Q: The target is the RteC protein of an unclassified Dysgonomonas, with the sequence: MKQNTITIDKAQFEKINRLVGELNRIFKTISGDKPDTPLYWSGSKSDLVELAYGILETKRFNDGDIDIQEAVRHLSEIFSIPIQDCYDVFRAIRRRTDSRTLYLDEMKARLNQRMDDMDNGIFKKRWK

The starting nanobody, numbered sequentially along its chain, is: EVQLVESGGGLVQPGGSLRLSCTTSTSLFGIAIIGWYRQAPGKQRELVASIAASGGIEYADSMKGRFTISRDNARNTVFLEMNNLTTEDTAVYYCNAYQQLPGGKFGSYWGQGTQVTVSS

The two are predicted to dock like this:
């Protein structure tokens, strides 16, 4: 008894993959599962580069065994934001006149504010 | 010393507009999150909008589209432009500066408040 073999070309395979993806989204909707939220960067390129350098200095990327260009390349792909020359961006960060770490300062303040609000029983809708 | 000076409150008819101003000291302006909060009689104080020294802005969901927060670095001033006001916007509006305090904890400095009254 021979087994049947089905051969498909690349275009047919890509169409099948797209259709399976759409069915998966429909199934999640019918079952009450939330669809995936797209992740993109809403801040400036300087915000992202400042963050990357901060993490690099703490060695939380690959135990410090990574350079800034490679770290920024990964983050740029994750957040869908092109960054062509992180060294130029960082040069501008170093030239800031008030705080050189404006974005990190905001992150620290906003996170502490969230914790203070939670301690006081205050809830924001987007936290849920 | 920390100085927060509010202005721009008053009486306005429904559908009207007001612009609130909060002027702060130079050292406070460059480091704090400056925000507008409001408190109606019998209600808790609630966030309206805030802006960080970085320019990062937060709006309360209920204010979206009607209110605009901005900063003027030359004047050390944060503005709240309020449009399409309704009687539900009647409250005392407070300027707040949230920053790291001596000793390392974060906390707030508050202005004295400015009354906004929306009435026919």
């Amino acid at each position: 008894m021979k087994q049947n073999t089905i051969t498909i070309d690349k275009a047919q395979f890509e169409k099948i993959n797209r259709l399976v993806g759409e069915l998966n989204r429909i199934f999640k909707t019918i079952s009450g599962d939330k669809p995936d939220t797209p992740l993109y960067w809403s801040g400036s390129k300087s915000d992202l580069v400042e963050l990357a350098y901060g993490i690099l200095e703490t060695k939380r990327f690959n135990d410090g065994d990574i350079d800034i260009q490679e770290a920024v390349r990964h983050l740029s792909e994750i957040f869908s934001i092109p960054i062509q020359d992180c060294y130029d961006v960082f040069r501008a960060i170093r030239r800031r006149t008030d705080s050189r770490t404006l974005y990190l300062d905001e992150m620290k303040a906003r996170l502490n504010q969230r914790m203070d609000d939670m301690d006081n029983g205050i809830f924001k809708k987007r936290w849920k | 010393e920390v100085q927060l000076v509010e202005s721009g409150g008053g009486l306005v008819q429904p559908g009207g507009s007001l612009r609130l101003s909060c002027t702060t000291s130079t050292s406070l302006f460059g480091i704090a999150i400056i925000g507008w909060y409001r408190q109606a009689p019998g209600k808790q104080r609630e966030l309206v909008a805030s802006i960080a020294a970085s320019g990062g802005i937060e709006y309360a969901d209920s204010m979206k589209g009607r209110f605009t927060i901005s900063r003027d670095n030359a004047r050390n001033t944060v503005f709240l432009e309020m449009n399409n006001l309704t009687t539900e916007d009647t409250a005392v509006y407070y300027c707040n500066a949230y920053q790291q305090l001596p000793g390392g904890k974060f906390g707030s400095y508050w202005g004295q408040g400015t009354q906004v009254t929306v009435s026919s």

A: Every structure and binding outcome here is computed from modeled complexes, not measured.

Q: True or false: lysine in place of the binder's Glu58 is predicted to boost affinity.

A: False; predicted affinity drops sharply. Glu58, in CDR2, forms salt bridges with the target's Arg110, Lys124 and Arg126. Lysine cannot form these, but the variant has no reliable modeled complex, so the cause of the drop is uncertain. The starting design remains the parent sequence.

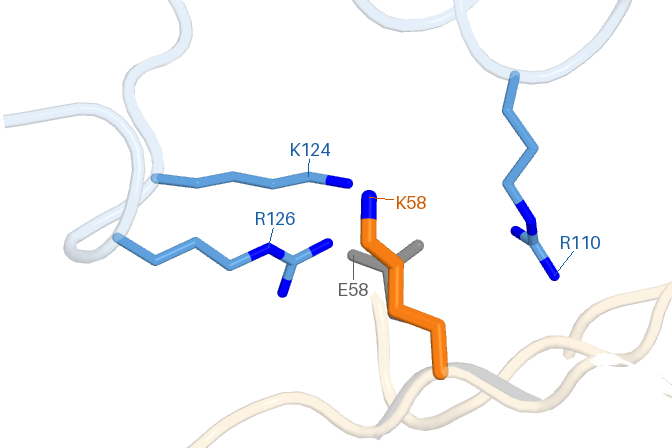
Lysine in place of Glu58 is overlaid on the earlier pose near Arg110, Lys124 and Arg126, with the old side chain gray, the new one orange and target residues blue. These views use one predicted model apiece and draw its polar contacts as dashes; the discussion ignores those that don't recur across predictions.

Q: Is arginine in place of the binder's Tyr98 expected to increase affinity?

A: No; a large decrease is expected. This CDR3 tyrosine lies against Ala109, Asn112 and Gln113 on a target helix, hydrogen bonding to Asp116 and the backbone of Asn112 and Gln113. The variant finds no dependable placement, perhaps because flexible arginine cannot replace a rigid ring. Tyrosine stays.

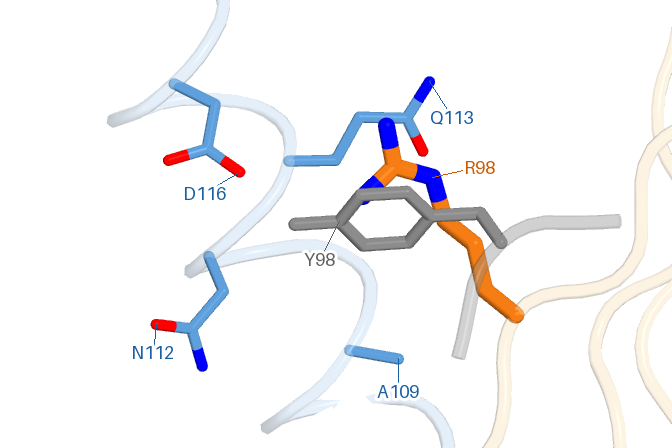
Arginine in place of Tyr98 is shown with the target's Ala109, Asn112, Gln113 and Asp116.

Q: Does asparagine in place of the binder's Ser108 reduce predicted binding?

A: No, it increases it. Ser108, in CDR3, has no lasting target contact, and asparagine only grazes the target's Asn120. The gains appear in the binder's framework: Tyr37 hydrogen bonds to the target's Asp117, Gln44 to the backbone of Gly121, and Arg45 to Phe123, backbone to backbone. The effect therefore seems indirect. This variant becomes the parent sequence.

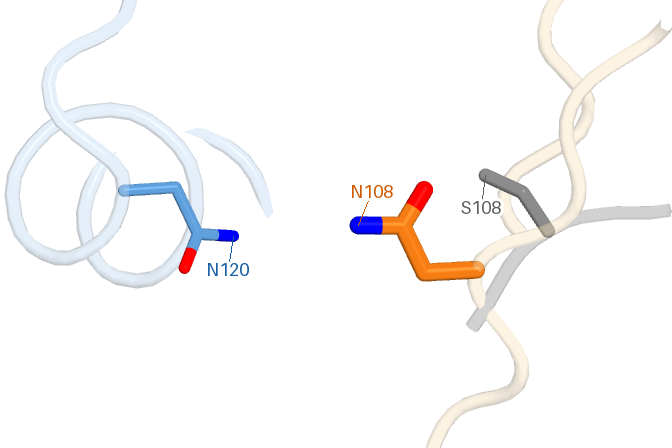
Asparagine in place of Ser108 is shown with the target's Asn120.

Q: Can a variant with histidine in place of the binder's Tyr98 out-bind the parent sequence?

A: No, it is predicted to fall short. Histidine still touches the target's Asn112 and Gln113 and hydrogen bonds to Asp116, but loses the backbone bonds and the packing against Ala109 and Asp116. The binder's Asn96 also loses its bond to Gln113. The smaller ring apparently does only part of tyrosine's job, and is not kept.

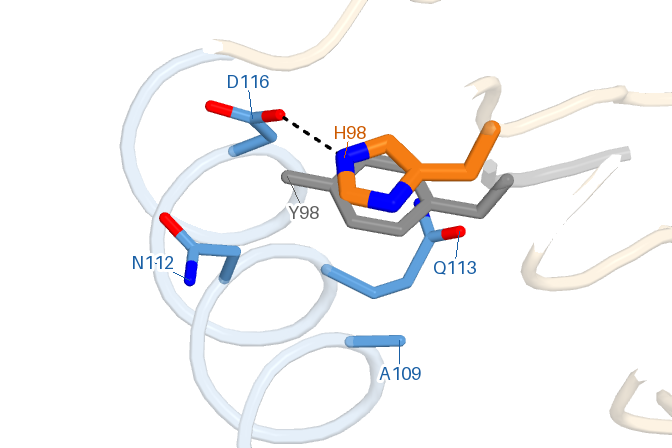
Histidine in place of Tyr98 is shown with the target's Ala109, Asn112, Gln113 and Asp116.

Q: Would serine in place of the binder's Gly56, with arginine in place of Tyr98, damage the modeled interface?

A: Yes, predicted binding suffers badly, and no trustworthy complex emerges. In the parent sequence, the backbone of Gly56 in CDR2 hydrogen bonds to the target's Arg110. Arginine at 98 is already costly alone, so serine's effect cannot be judged. Neither is kept.

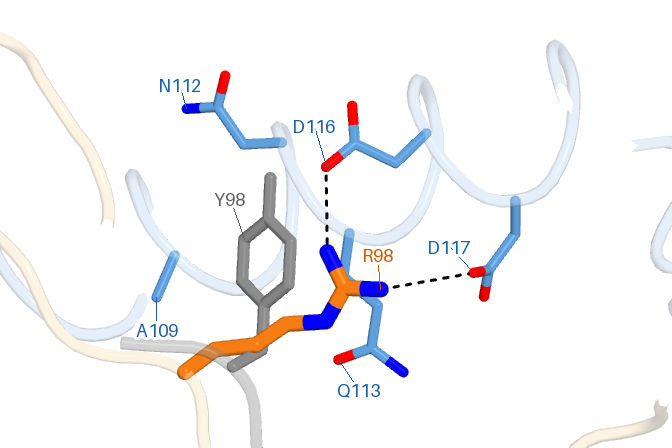
Arginine in place of Tyr98 is shown with the target's Ala109, Asn112, Gln113, Asp116 and Asp117.

Q: True or false: isoleucine in place of the binder's Tyr98 is predicted to boost affinity.

A: False; predicted affinity falls steeply, leaving no reliable placement. Isoleucine is hydrophobic, but has neither a flat ring nor a polar group to bond with the target's Asp116 and helix backbone. Hydrophobic bulk alone seems insufficient, so tyrosine remains.

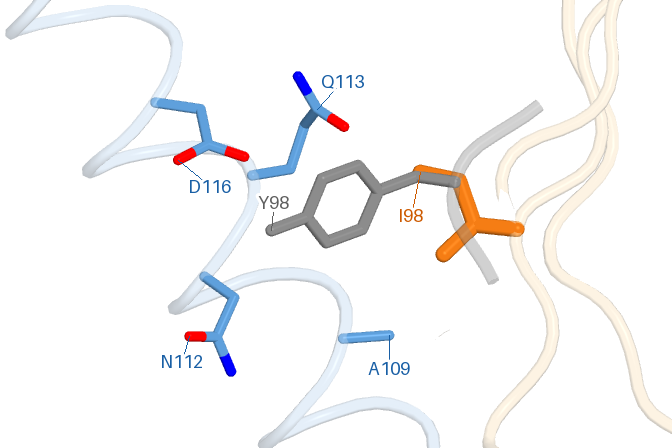
Isoleucine in place of Tyr98 is shown with the target's Ala109, Asn112, Gln113 and Asp116.

Q: Is tyrosine in place of the binder's Ser50, with serine in place of Tyr98, expected to increase affinity?

A: No; a large decrease is expected, with the complex left uncertain. Ser50, in CDR2, hydrogen bonds to the target's Arg110, and a tyrosine there may crowd the site. Serine at 98 retains a hydroxyl but lacks the ring's reach. Either could be responsible, and both are dropped.

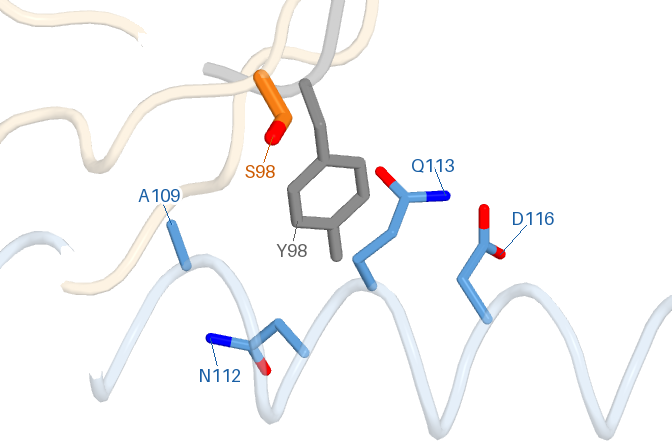
Serine in place of Tyr98 is shown with the target's Ala109, Asn112, Gln113 and Asp116.

Q: Does serine in place of the binder's Asn96 reduce predicted binding?

A: No, it holds about level. Asn96, in CDR3, hydrogen bonds to the target's Gln113, while the shorter serine makes no stable contact. The binder's Tyr37 loses its bond to Asp117 and its contact with Ile122, and Gln44 its bond to Gly121. The binder's Glu58 regains a salt bridge with Arg126, which may compensate. The parent sequence keeps asparagine.

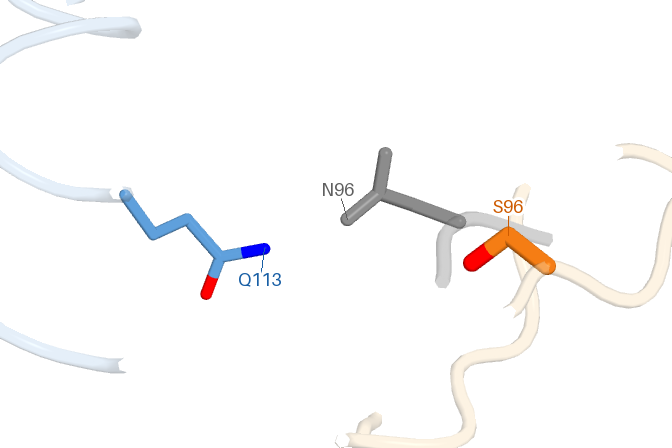
Serine in place of Asn96 is shown with the target's Gln113.

Q: Can a variant with glutamate in place of the binder's Tyr98 and leucine in place of Asn108 out-bind the parent sequence?

A: No, it is predicted to fall far short and has no settled position. Glutamate removes the ring and could repel the target's Asp116, while leucine replaces a polar residue that just brushes Asn120. The other results at 98 make glutamate a suspect, though neither mutation is isolated. Both are discarded.

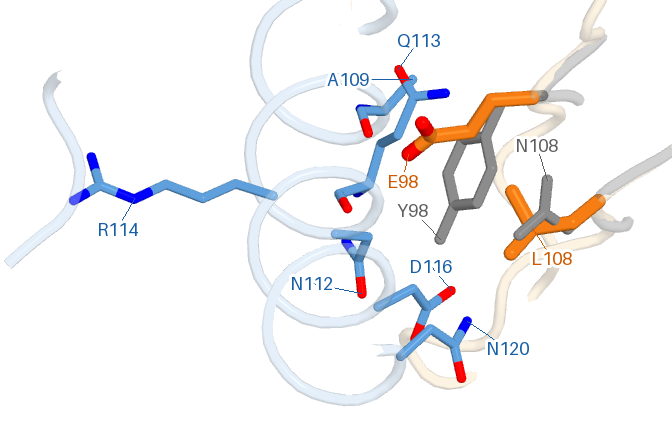
Glutamate in place of Tyr98 and leucine in place of Asn108 are overlaid on the earlier pose near the target's Ala109, Asn112, Gln113, Arg114, Asp116 and Asn120.

Q: Would leucine in place of the binder's Ile33, with asparagine in place of Gly104, damage the modeled interface?

A: No, predicted binding holds. Ile33, in CDR1, rests against the target's Ala109 and Arg110; leucine, similarly sized and hydrophobic, does so too and also reaches Gln113. In CDR3, Gly104 hardly meets the target's Lys108, whereas asparagine hydrogen bonds to it. These extra contacts bring no clear gain, and the parent sequence stands.

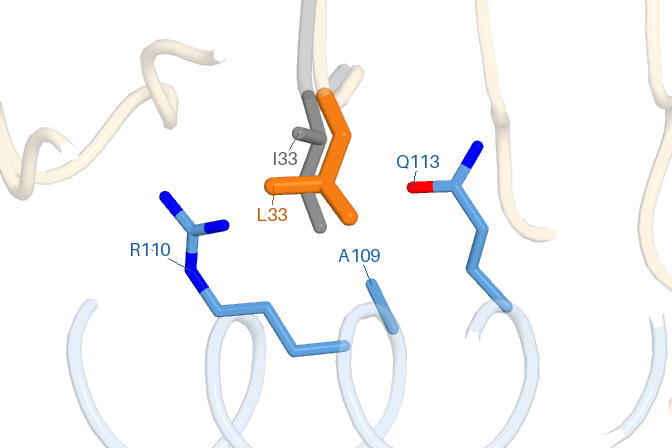
Leucine in place of Ile33 is shown with the target's Ala109, Arg110 and Gln113.

Q: True or false: arginine in place of the binder's Tyr98, with glutamate in place of Gln100, is predicted to boost affinity.

A: False; predicted affinity plunges, and no dependable complex forms. Gln100, in CDR3, lies against the target's Lys108 in the parent sequence. Since arginine at 98 causes a large loss by itself, this says little about glutamate. The pair is not kept.

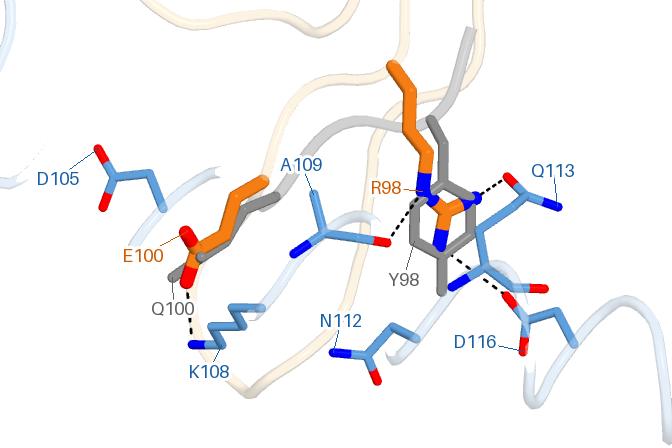
Arginine in place of Tyr98 and glutamate in place of Gln100 are shown with the target's Asp105, Lys108, Ala109, Asn112, Gln113 and Asp116.

Q: Is asparagine in place of the binder's Ser54, with phenylalanine in place of Asn108, expected to increase affinity?

A: No; a large decrease is expected, with no clear binding position. Ser54, in CDR2, touches the target's Leu102 and hydrogen bonds to Glu106, while Asn108 skims Asn120. Both replacements are larger and might fit poorly, but their effects cannot be separated. Neither is retained.

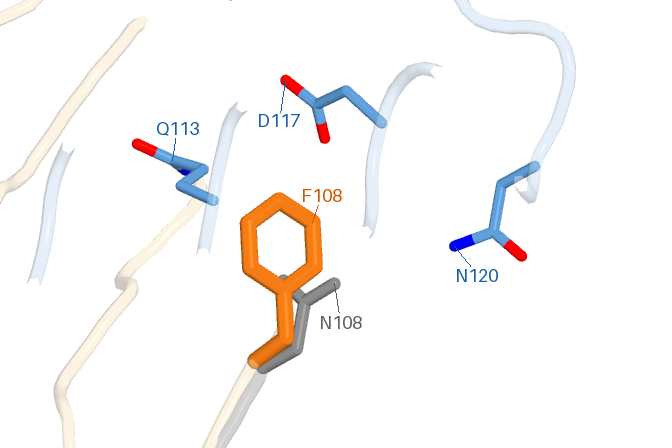
Phenylalanine in place of Asn108 is overlaid on the earlier pose near the target's Gln113, Asp117 and Asn120.

Q: Does serine in place of the binder's Phe29, with glutamate in place of Gln100, reduce predicted binding?

A: No, it increases it. Where Gln100 merely leans on the target's Lys108, the negatively charged glutamate forms a salt bridge. Position 29, in CDR1, makes no consistent target contact either way. The binder's Ile33, Tyr37 and Ser54 gain packing against Gln113, Asp117 and Glu106 respectively, while Tyr98 loses Ala109. The salt bridge is a plausible cause, but serine may contribute. Both mutations enter the parent sequence.

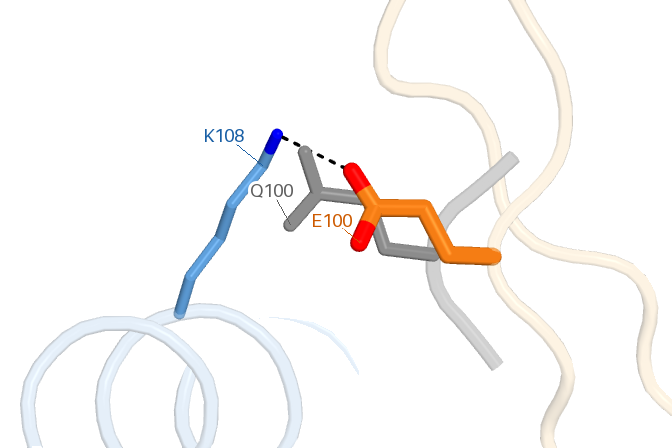
Glutamate in place of Gln100 is shown with the target's Lys108.

Q: Can a variant with lysine in place of the binder's Glu58 out-bind this parent sequence?

A: Yes, it is predicted to. Salt bridges to the target's Arg110 and Lys124 disappear, and lysine lies against Arg110 despite their like charges. The binder's Arg45 gains contact with the target's Ile122, while its Trp110 loses that contact. These changes do not explain the improvement. The same mutation is strongly unfavorable in the starting design, so its effect appears to depend on the rest of the binder. Lys58 is carried forward.

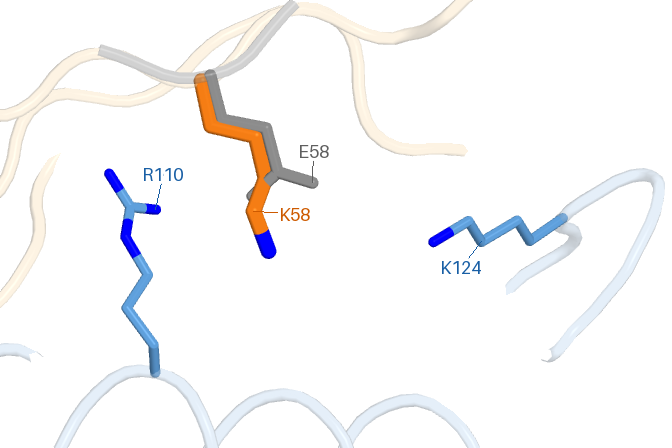
Lysine in place of Glu58 is shown with the target's Arg110 and Lys124.

Q: Would serine in place of the binder's Ile33 damage the modeled interface?

A: Yes, predicted binding suffers greatly, and the binder's placement becomes unreliable. Isoleucine covers the target's Ala109, Arg110 and Gln113, a surface that small, polar serine probably leaves unfilled. Given the earlier leucine variant, this position seems to need hydrophobic bulk. Isoleucine stays.

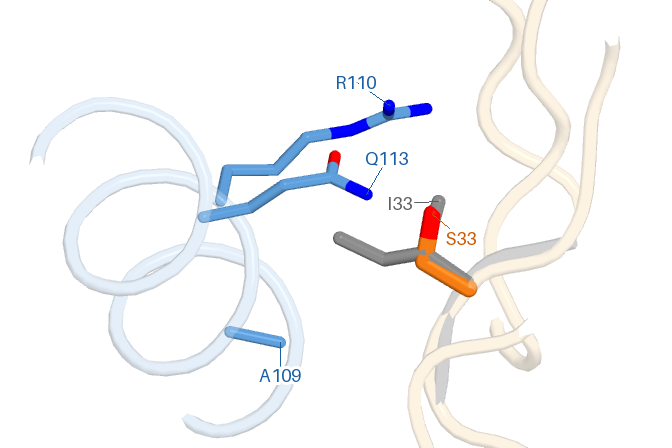
Serine in place of Ile33 is overlaid on the earlier pose near the target's Ala109, Arg110 and Gln113.

Q: True or false: tyrosine in place of the binder's Ile51, with arginine in place of Ser54, is predicted to boost affinity.

A: False; predicted affinity goes down a long way. Position 51, in CDR2, only skims the target's Arg110 with either residue. Arginine gives up serine's hydrogen bond and packing with Glu106, instead touching Leu102 and forming a salt bridge with the target's Asp98. The binder's Trp110 regains contact with Ile122. Losing Glu106 may outweigh these gains, or tyrosine may disturb the loop. Both mutations are dropped.

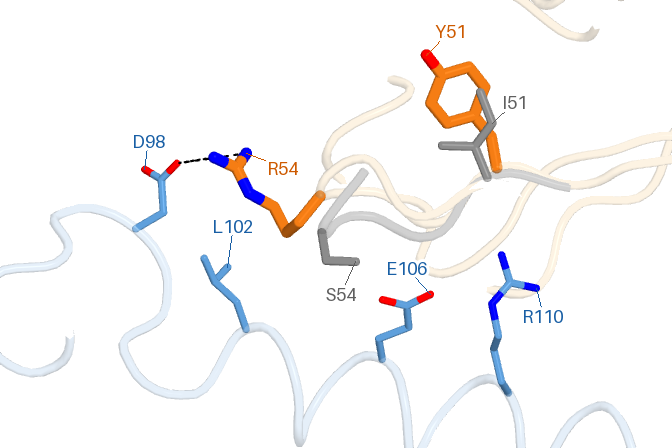
Arginine in place of Ser54 and tyrosine in place of Ile51 are shown with the target's Asp98, Leu102, Glu106 and Arg110.

Q: Is valine in place of the binder's Ala52 expected to increase affinity?

A: No; a decrease is expected. Ala52, in CDR2, sits against the target's Glu106. Valine touches Arg110 as well, but the binder's Ser54 loses its hydrogen bond to Glu106, suggesting that the branched side chain crowds this spot. Alanine stays.

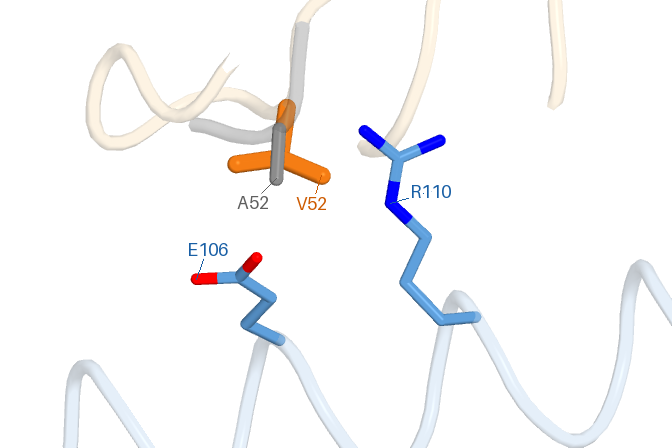
Valine in place of Ala52 is shown with the target's Glu106 and Arg110.

Q: Which design is best overall?

A: The one carrying Ser29, Lys58, Glu100 and Asn108, which has a confidently modeled interface and is predicted to bind far better than the start: EVQLVESGGGLVQPGGSLRLSCTTSTSLSGIAIIGWYRQAPGKQRELVASIAASGGIKYADSMKGRFTISRDNARNTVFLEMNNLTTEDTAVYYCNAYQELPGGKFGNYWGQGTQVTVSS

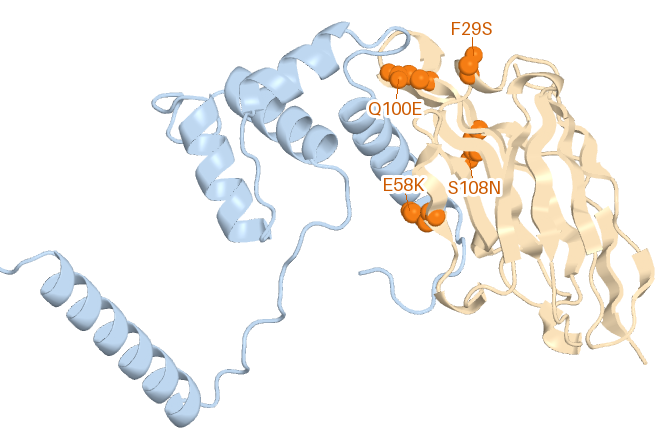
The final complex shows the target in pale blue, the binder in pale orange and side chains that differ from the start as orange spheres.

Q: What does this target want from a binder?

A: The predictions favor tyrosine at binder position 98, laying a ring along the target's Asn112, Gln113 and Asp116 with hydrogen bonds, and a medium-sized hydrophobic residue at 33, over Ala109 and Arg110. They favor small CDR2 residues, with Ala52 and Ser54 at the target's Glu106, and Ser50 and Gly56 bonding to Arg110.

Around the target's Lys108, the favored design offers a negative charge from Glu100, introduced together with Ser29, and packing from Phe106. The binder's Asn108 seems to help indirectly, as framework residues Tyr37, Gln44 and Arg45 engage the target's Asp117 and its Gly121 to Phe123 loop.

The predictions argue against replacing the binder's Tyr98, putting a small polar residue at 33 or crowding 52 and 54. They also argue against choosing by charge alone, since lysine at 58 is favored in one setting and strongly disfavored in another.